User: The target is the PspA-associated domain-containing protein.

Target sequence: MIIRIMGEGQFDVENVDQDLLQKYDNQVEDAVNAGNEEAARTALKALHEYVTANGKAVADDYLGSSDVVIPFVDATLAEIAELLTGEGFIPDPA

Starting minibinder: SRRRRIVARIARQMDRLNLTPGQRANRAEYLDMFERFGAKSERAFAEVVRTMRRFVRLVRAQQ

Backbone model:
Amino acid sequence: MIIRIMGEGQFDVENVDQDLLQKYDNQVEDAVNAGNEEAARTALKALHEYVTANGKAVADDYLGSSDVVIPFVDATLAEIAELLTGEGFIPDPA
Amino acid sequence: SRRRRIVARIARQMDRLNLTPGQRANRAEYLDMFERFGAKSERAFAEVVRTMRRFVRLVRAQQ
């Protein structure tokens, strides 16, 4: 799975803890659904840090698409909501 | 709108390149990012344009 973070680039998260990745994603969705902007900013930052610290950065000359796009770390609630699918940014496993 | 016309022009530049299927999927991703963010936010618009222009530059360097 390739995640694009706006302003940061693409990251391969195939080998990260998928349950933990989903937990961070769920925290963003929960905060946005509650209308809690500060919680949403905190959760989005945590998701960014998890992906950048634990994922594998994809080289800038990789010209392939992403499976998921995550907004800027300082995105507004409205911007975050535009990317949510009803299951956060990252689809739940079946 | 002005933002839409700028993005469309860069997308036409991409259409003049011999893109692989994966590169064409990436072109579609940029247009989706524009529709979701770049039409509504100057910062997001600038990021989409920068990313698209870099894509064009890199593909041209490979050809």

Advisor: All structures and effects on binding discussed here are computed predictions, not measurements.

User: The first design is Glu29→Phe/Leu58→Gln. In the binder's second helix, Glu29 forms a salt bridge with target Arg4, hydrogen-bonds to Ser66 and lies against Ser65 and Val69. Leu58, in the third helix, rests on target Leu63. What happens?

Advisor: The pair is predicted to weaken binding, so the starting sequence remains the baseline. No reliable binding pose emerges. Phenylalanine cannot replace the salt bridge, and glutamine is a more polar partner for Leu63, so either mutation could be responsible.

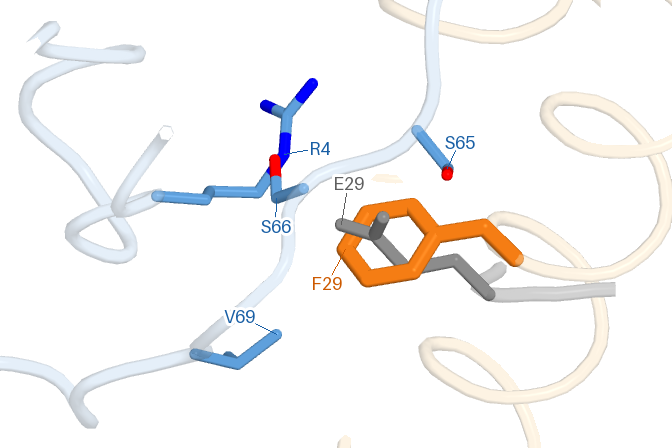
Glu29→Phe beside target Arg4, Ser65, Ser66 and Val69, with the old side chain gray, the new one orange and target residues blue. In every panel, a dashed line is a polar contact in that particular model; the text follows the consensus of the predictions, so the two can differ.

User: What about Phe37→Leu? This second-helix phenylalanine sits against target Met6, Pro71 and Leu83.

Advisor: It is predicted to strengthen binding greatly and becomes the baseline. Leucine keeps Met6 and Leu83, trading Pro71 for Glu79 and Glu82, while binder Arg36 gains a hydrogen bond to the Glu82 backbone. A smaller hydrophobic side chain probably lets the binder settle better against the target's helix.

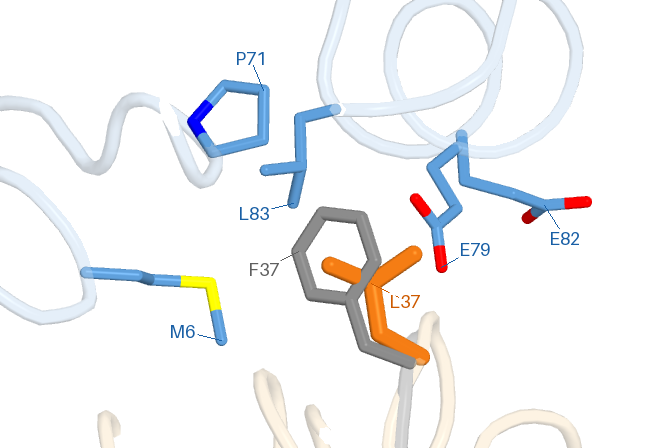
Phe37→Leu among target Met6, Pro71, Glu79, Glu82 and Leu83.

User: Next is Gly22→Gln/Val59→Ala. Gly22, in the second helix, grazes the target's Leu63–Ser65 loop, and Val59, in the third, brushes Leu63.

Advisor: These are expected to help, and both are carried forward. Gln22 makes a backbone-to-backbone hydrogen bond with target Ser65, while Ala59 still only skims Leu63. Glutamine favors helices more than glycine does and may steady this stretch, though the contributions cannot be separated.

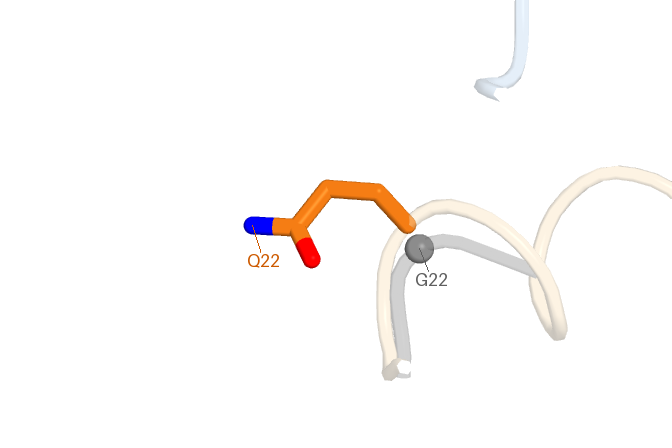
Gly22→Gln, with no target residue near enough to be drawn.

User: And Asn26→Leu? From the second helix, Asn26 hydrogen-bonds to the backbone of target Leu63 and Gly64 and touches Ser65.

Advisor: Predicted binding is about the same, and the baseline keeps asparagine. Leucine lies against Leu63, Gly64 and Ser65 without those hydrogen bonds. Binder Gln22 picks up Gly64 and a hydrogen bond to Tyr62, while binder Phe55 loses Leu63. With a side chain of similar size, the gains may offset the losses.

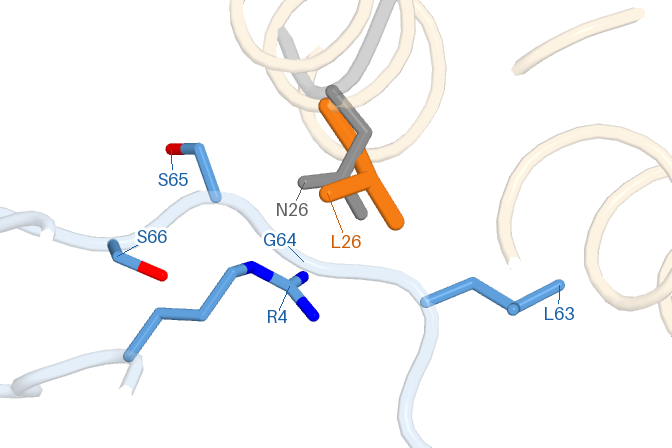
Asn26→Leu near target Arg4 and the Leu63–Ser66 loop.

User: How does Leu37→Lys fare? The leucine contacts target Met6, Glu79, Glu82 and Leu83.

Advisor: It is expected to hurt badly and is dropped. The complex has no dependable predicted arrangement. Although the nearby glutamates could attract lysine, placing a charge against Met6 and Leu83 probably costs more than that attraction returns.

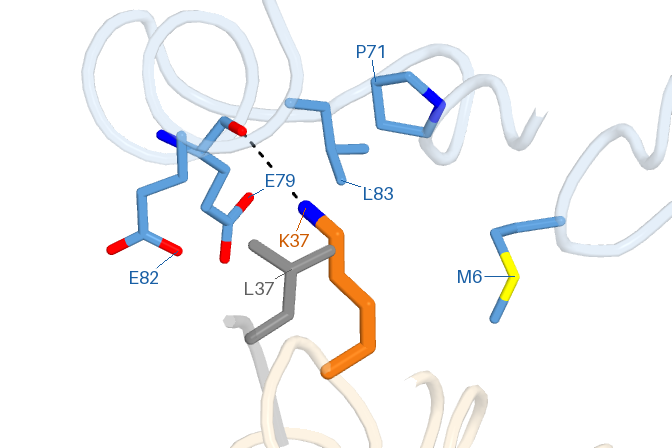
Leu37→Lys with target Met6, Pro71, Glu79, Glu82 and Leu83.

User: Consider Asn26→Tyr/Ala44→Leu. Asn26 bonds to the target's loop backbone at Leu63 and Gly64, and Ala44, in the third helix, lightly touches target Met6 and Phe72.

Advisor: Together they are predicted to weaken binding sharply, so neither stays. Tyr26 rests on Leu63 and Gly64 but lacks the hydrogen bonds and the Ser65 contact. Leu44 presses against Met6, Phe72 and Glu79. Target Arg4 loses binder Met33 and gains a hydrogen bond from binder Tyr30. Extra bulk at either position may shift the binder out of its preferred seat.

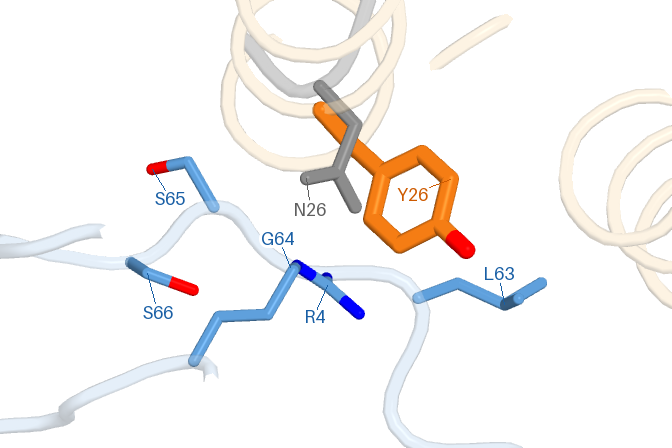
Asn26→Tyr alongside target Arg4, Leu63, Gly64, Ser65 and Ser66.

User: What does Lys40→Asn do? The lysine, late in the second helix, forms a salt bridge with target Glu82.

Advisor: It is expected to make little difference, and the baseline stands. Asn40 has no lasting contact with the target. The salt bridge seems dispensable, perhaps because water competes for both charges.

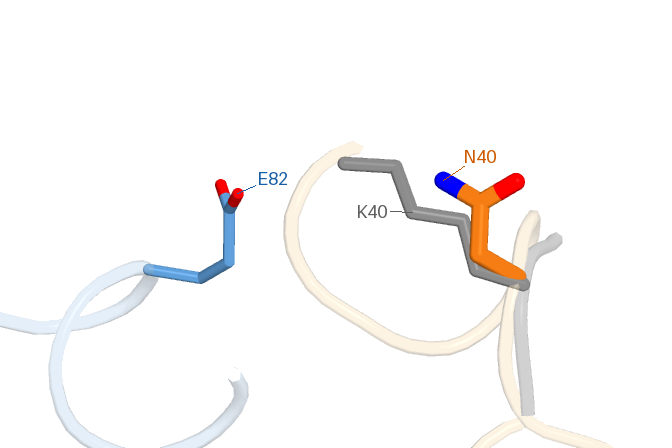
Lys40→Asn next to target Glu82.

User: Now Val48→Ile/Ala61→Arg. Both lie in the third helix, and neither original residue consistently touches the target.

Advisor: This design is predicted to strengthen binding and takes over as the baseline. Ile48 just reaches target Met6, while Arg61 has no regular partner on the target. A little more hydrophobic surface near Met6 might contribute, but so faint a contact does not explain the gain or show which mutation matters.

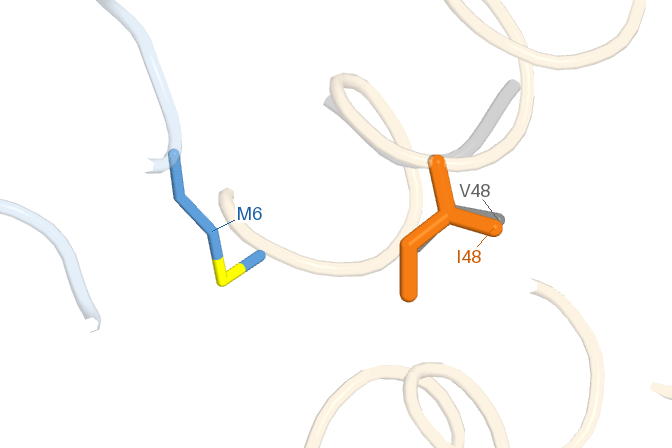
Val48→Ile near target Met6.

User: What about Ala25→Asn/Ala44→Pro? Ala25, in the second helix, brushes target Ser65, and Ala44 grazes target Met6 and Phe72.

Advisor: The prediction is essentially unchanged, and neither is adopted. Asn25 still only brushes Ser65, while Pro44 sits against Phe72. Proline often disrupts helices, but may be tolerated here because it is near the start of one.

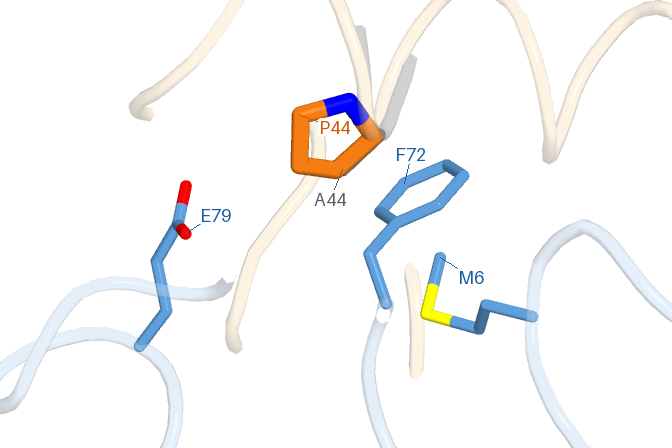
Ala44→Pro with target Met6, Phe72 and Glu79.

User: Next comes Arg3→Lys/Thr51→Gln. Arg3, in the first helix, has no persistent target contact, and Thr51, in the third, only just meets target Arg4.

Advisor: The combination is expected to help, and both join the baseline. Neither new residue holds a contact with the target. Elsewhere, binder Asn26 gains a hydrogen bond to Arg4 and nestles against Leu63 and Gly64, while binder Glu47 loses its bond to the Gly7 backbone. The benefit may be indirect, through a small repositioning of the binder.

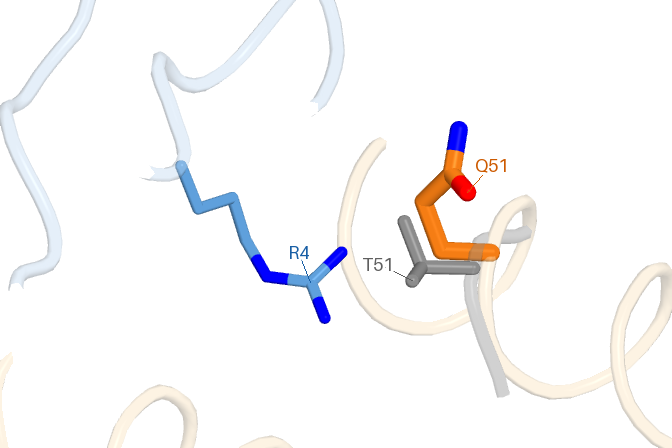
Thr51→Gln near target Arg4.

User: And Asn26→Gln? Asn26 now hydrogen-bonds to target Arg4 and to the Leu63 and Gly64 backbone, and lies along that loop up to Ser65.

Advisor: A large drop in binding is predicted, so asparagine stays. Gln26 still touches Leu63 and bonds to Gly64, but loses the hydrogen bonds to Arg4 and Leu63, along with the Ser65 contact. Binder Gln22 also loses its backbone bond to Ser65, although binder Lys40 now leans on Glu82. Since leucine is tolerated on an earlier baseline, the trouble is probably glutamine's extra length more than the lost bonds alone.

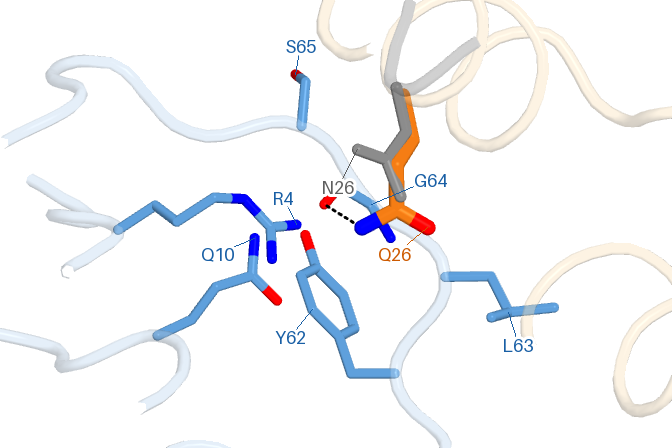
Asn26→Gln amid target Arg4, Gln10 and the Tyr62–Ser65 loop.

User: How about Glu29→Trp/Ser41→Tyr? Glu29 links target Arg4 and Ser66. Ser41, in the loop between the second and third helices, hydrogen-bonds to target Glu79.

Advisor: They are expected to hurt severely, and the baseline holds. Trp29 retains only Val69, and Tyr41 lies against Ala78, Glu79 and Glu82 without serine's hydrogen bond. Binder Asn26 loses Arg4, and binder Met33 loses Arg4 and Met6, although binder Glu47 now reaches Met6. The large rings appear to be poor replacements for the polar links, with each one's share unknown.

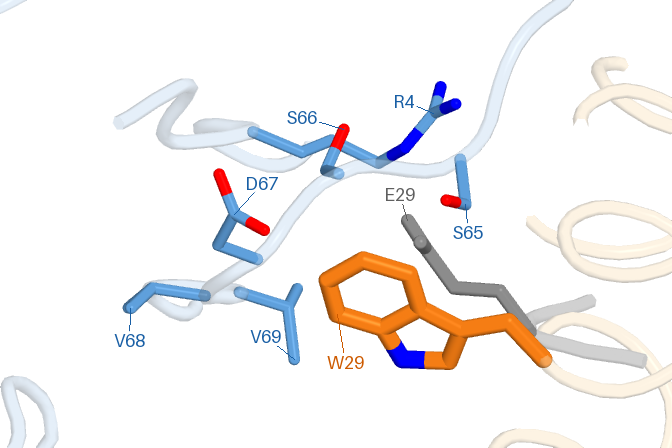
Glu29→Trp beside target Arg4 and Ser65 through Val69.

User: Then there is Glu29→Tyr/Leu37→Phe. Glu29 pairs with target Arg4, and Leu37 sits against target Met6, Glu79, Glu82 and Leu83.

Advisor: This pair is predicted to weaken binding greatly and is set aside. No trustworthy pose is found. Tyrosine lacks glutamate's charge, and phenylalanine reverses the earlier favorable mutation, so both may contribute.

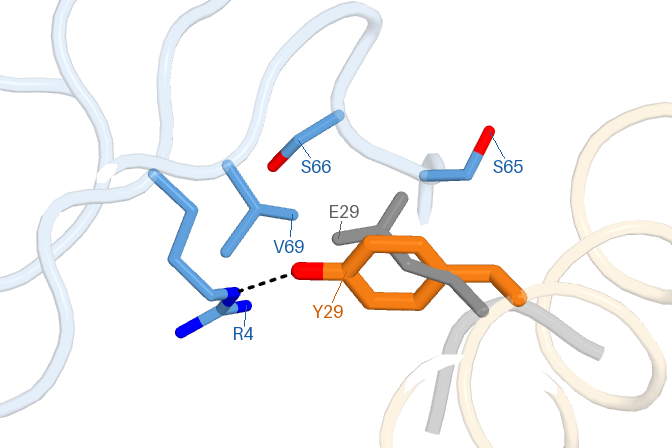
Glu29→Tyr with target Arg4, Ser65, Ser66 and Val69.

User: What happens with Arg36→Glu? This second-helix arginine rests on target Leu83.

Advisor: Expected binding hardly moves, and the baseline keeps arginine. Glu36 only grazes Glu82 and Leu83, while binder Lys40 settles against Glu82. Tolerating a charge reversal suggests that this position is peripheral.

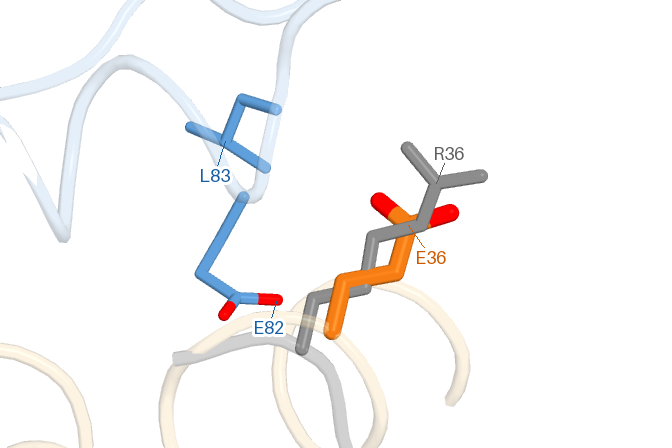
Arg36→Glu near target Glu82 and Leu83.

User: And Leu37→Phe/Arg60→Glu? Leu37 touches target Met6, Glu79, Glu82 and Leu83, while Arg60, in the third helix, makes no sustained target contact.

Advisor: These are expected to hurt substantially, and neither is kept. Phe37 retains Met6, Glu82 and Leu83 but loses Glu79, and Glu60 does not engage the target. Given the earlier direct comparison with leucine, the bulkier phenylalanine is the likelier cause, though the charge reversal could also matter.

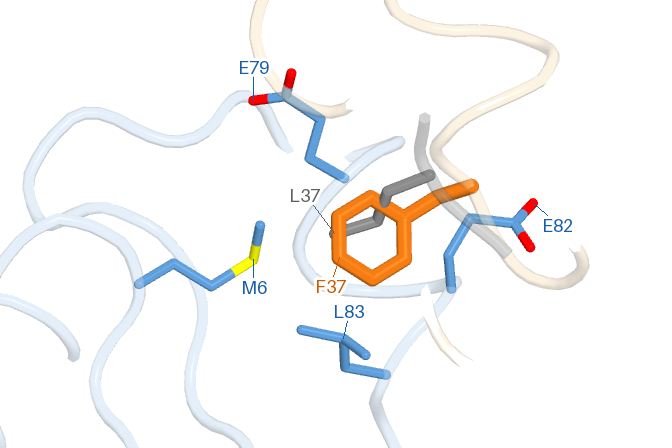
Leu37→Phe among target Met6, Glu79, Glu82 and Leu83.

User: What about Glu29→Asp/Phe55→Tyr? Glu29 bonds to target Arg4 and Ser66, and Phe55, in the third helix, lies against target Leu63.

Advisor: The design is predicted to weaken binding markedly, leaving the baseline in place. Its pose is too uncertain to interpret. Aspartate keeps the charge but may be too short to span Arg4 and Ser66, and tyrosine adds a hydroxyl near a hydrophobic contact. Either could account for the loss.

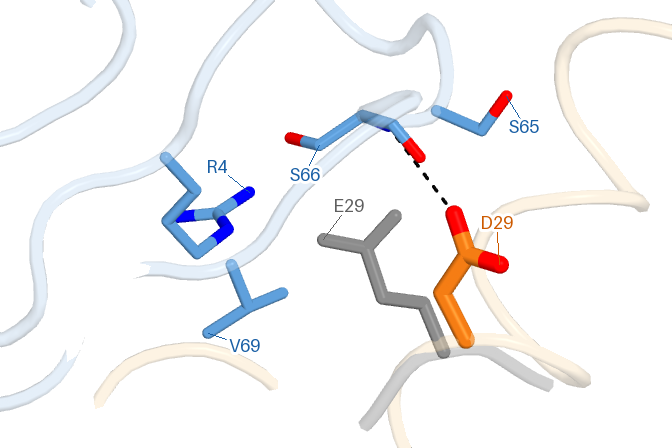
Glu29→Asp beside target Arg4, Ser65, Ser66 and Val69.

User: Which design is best overall?

Advisor: The one carrying Arg3→Lys/Gly22→Gln/Phe37→Leu/Val48→Ile/Thr51→Gln/Val59→Ala/Ala61→Arg. It is predicted to bind far more strongly than the start, with a confidently modelled interface.

Its sequence is: SRKRRIVARIARQMDRLNLTPQQRANRAEYLDMFERLGAKSERAFAEIVRQMRRFVRLARRQQ

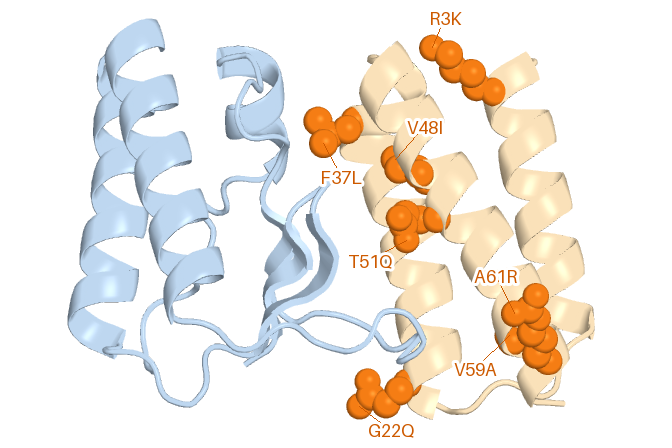
The whole final complex, with the target pale blue, the binder pale orange and side chains that differ from the start as orange spheres.

User: So what does this target want from a binder?

Advisor: The predictions favor a second helix that combines well-fitted hydrophobic and polar side chains. The clearest preference is leucine at binder position 37, against target Met6 and Leu83, with binder Met33 covering Arg4, Met6 and Val69. Position 26 favors a compact residue against the target's Leu63–Ser65 loop, with asparagine also bonding to Arg4. Binder Glu29 ties Arg4 to Ser66, and every design replacing it fares worse, though each includes another mutation.

In the modelled complex, binder Gln22 bonds to Ser65, Tyr30 to Arg4 and Ser41 to Glu79. From the third helix, hydrophobic Phe55 and Leu58 cover target Leu63, while Arg43 and Arg54 pair with target Asp74 and Asp60. These roles are not tested individually. Binder positions 36 and 40 appear forgiving.

The predictions argue against phenylalanine or lysine at 37, longer or bulkier residues at 26, and aromatic or shorter replacements for Glu29.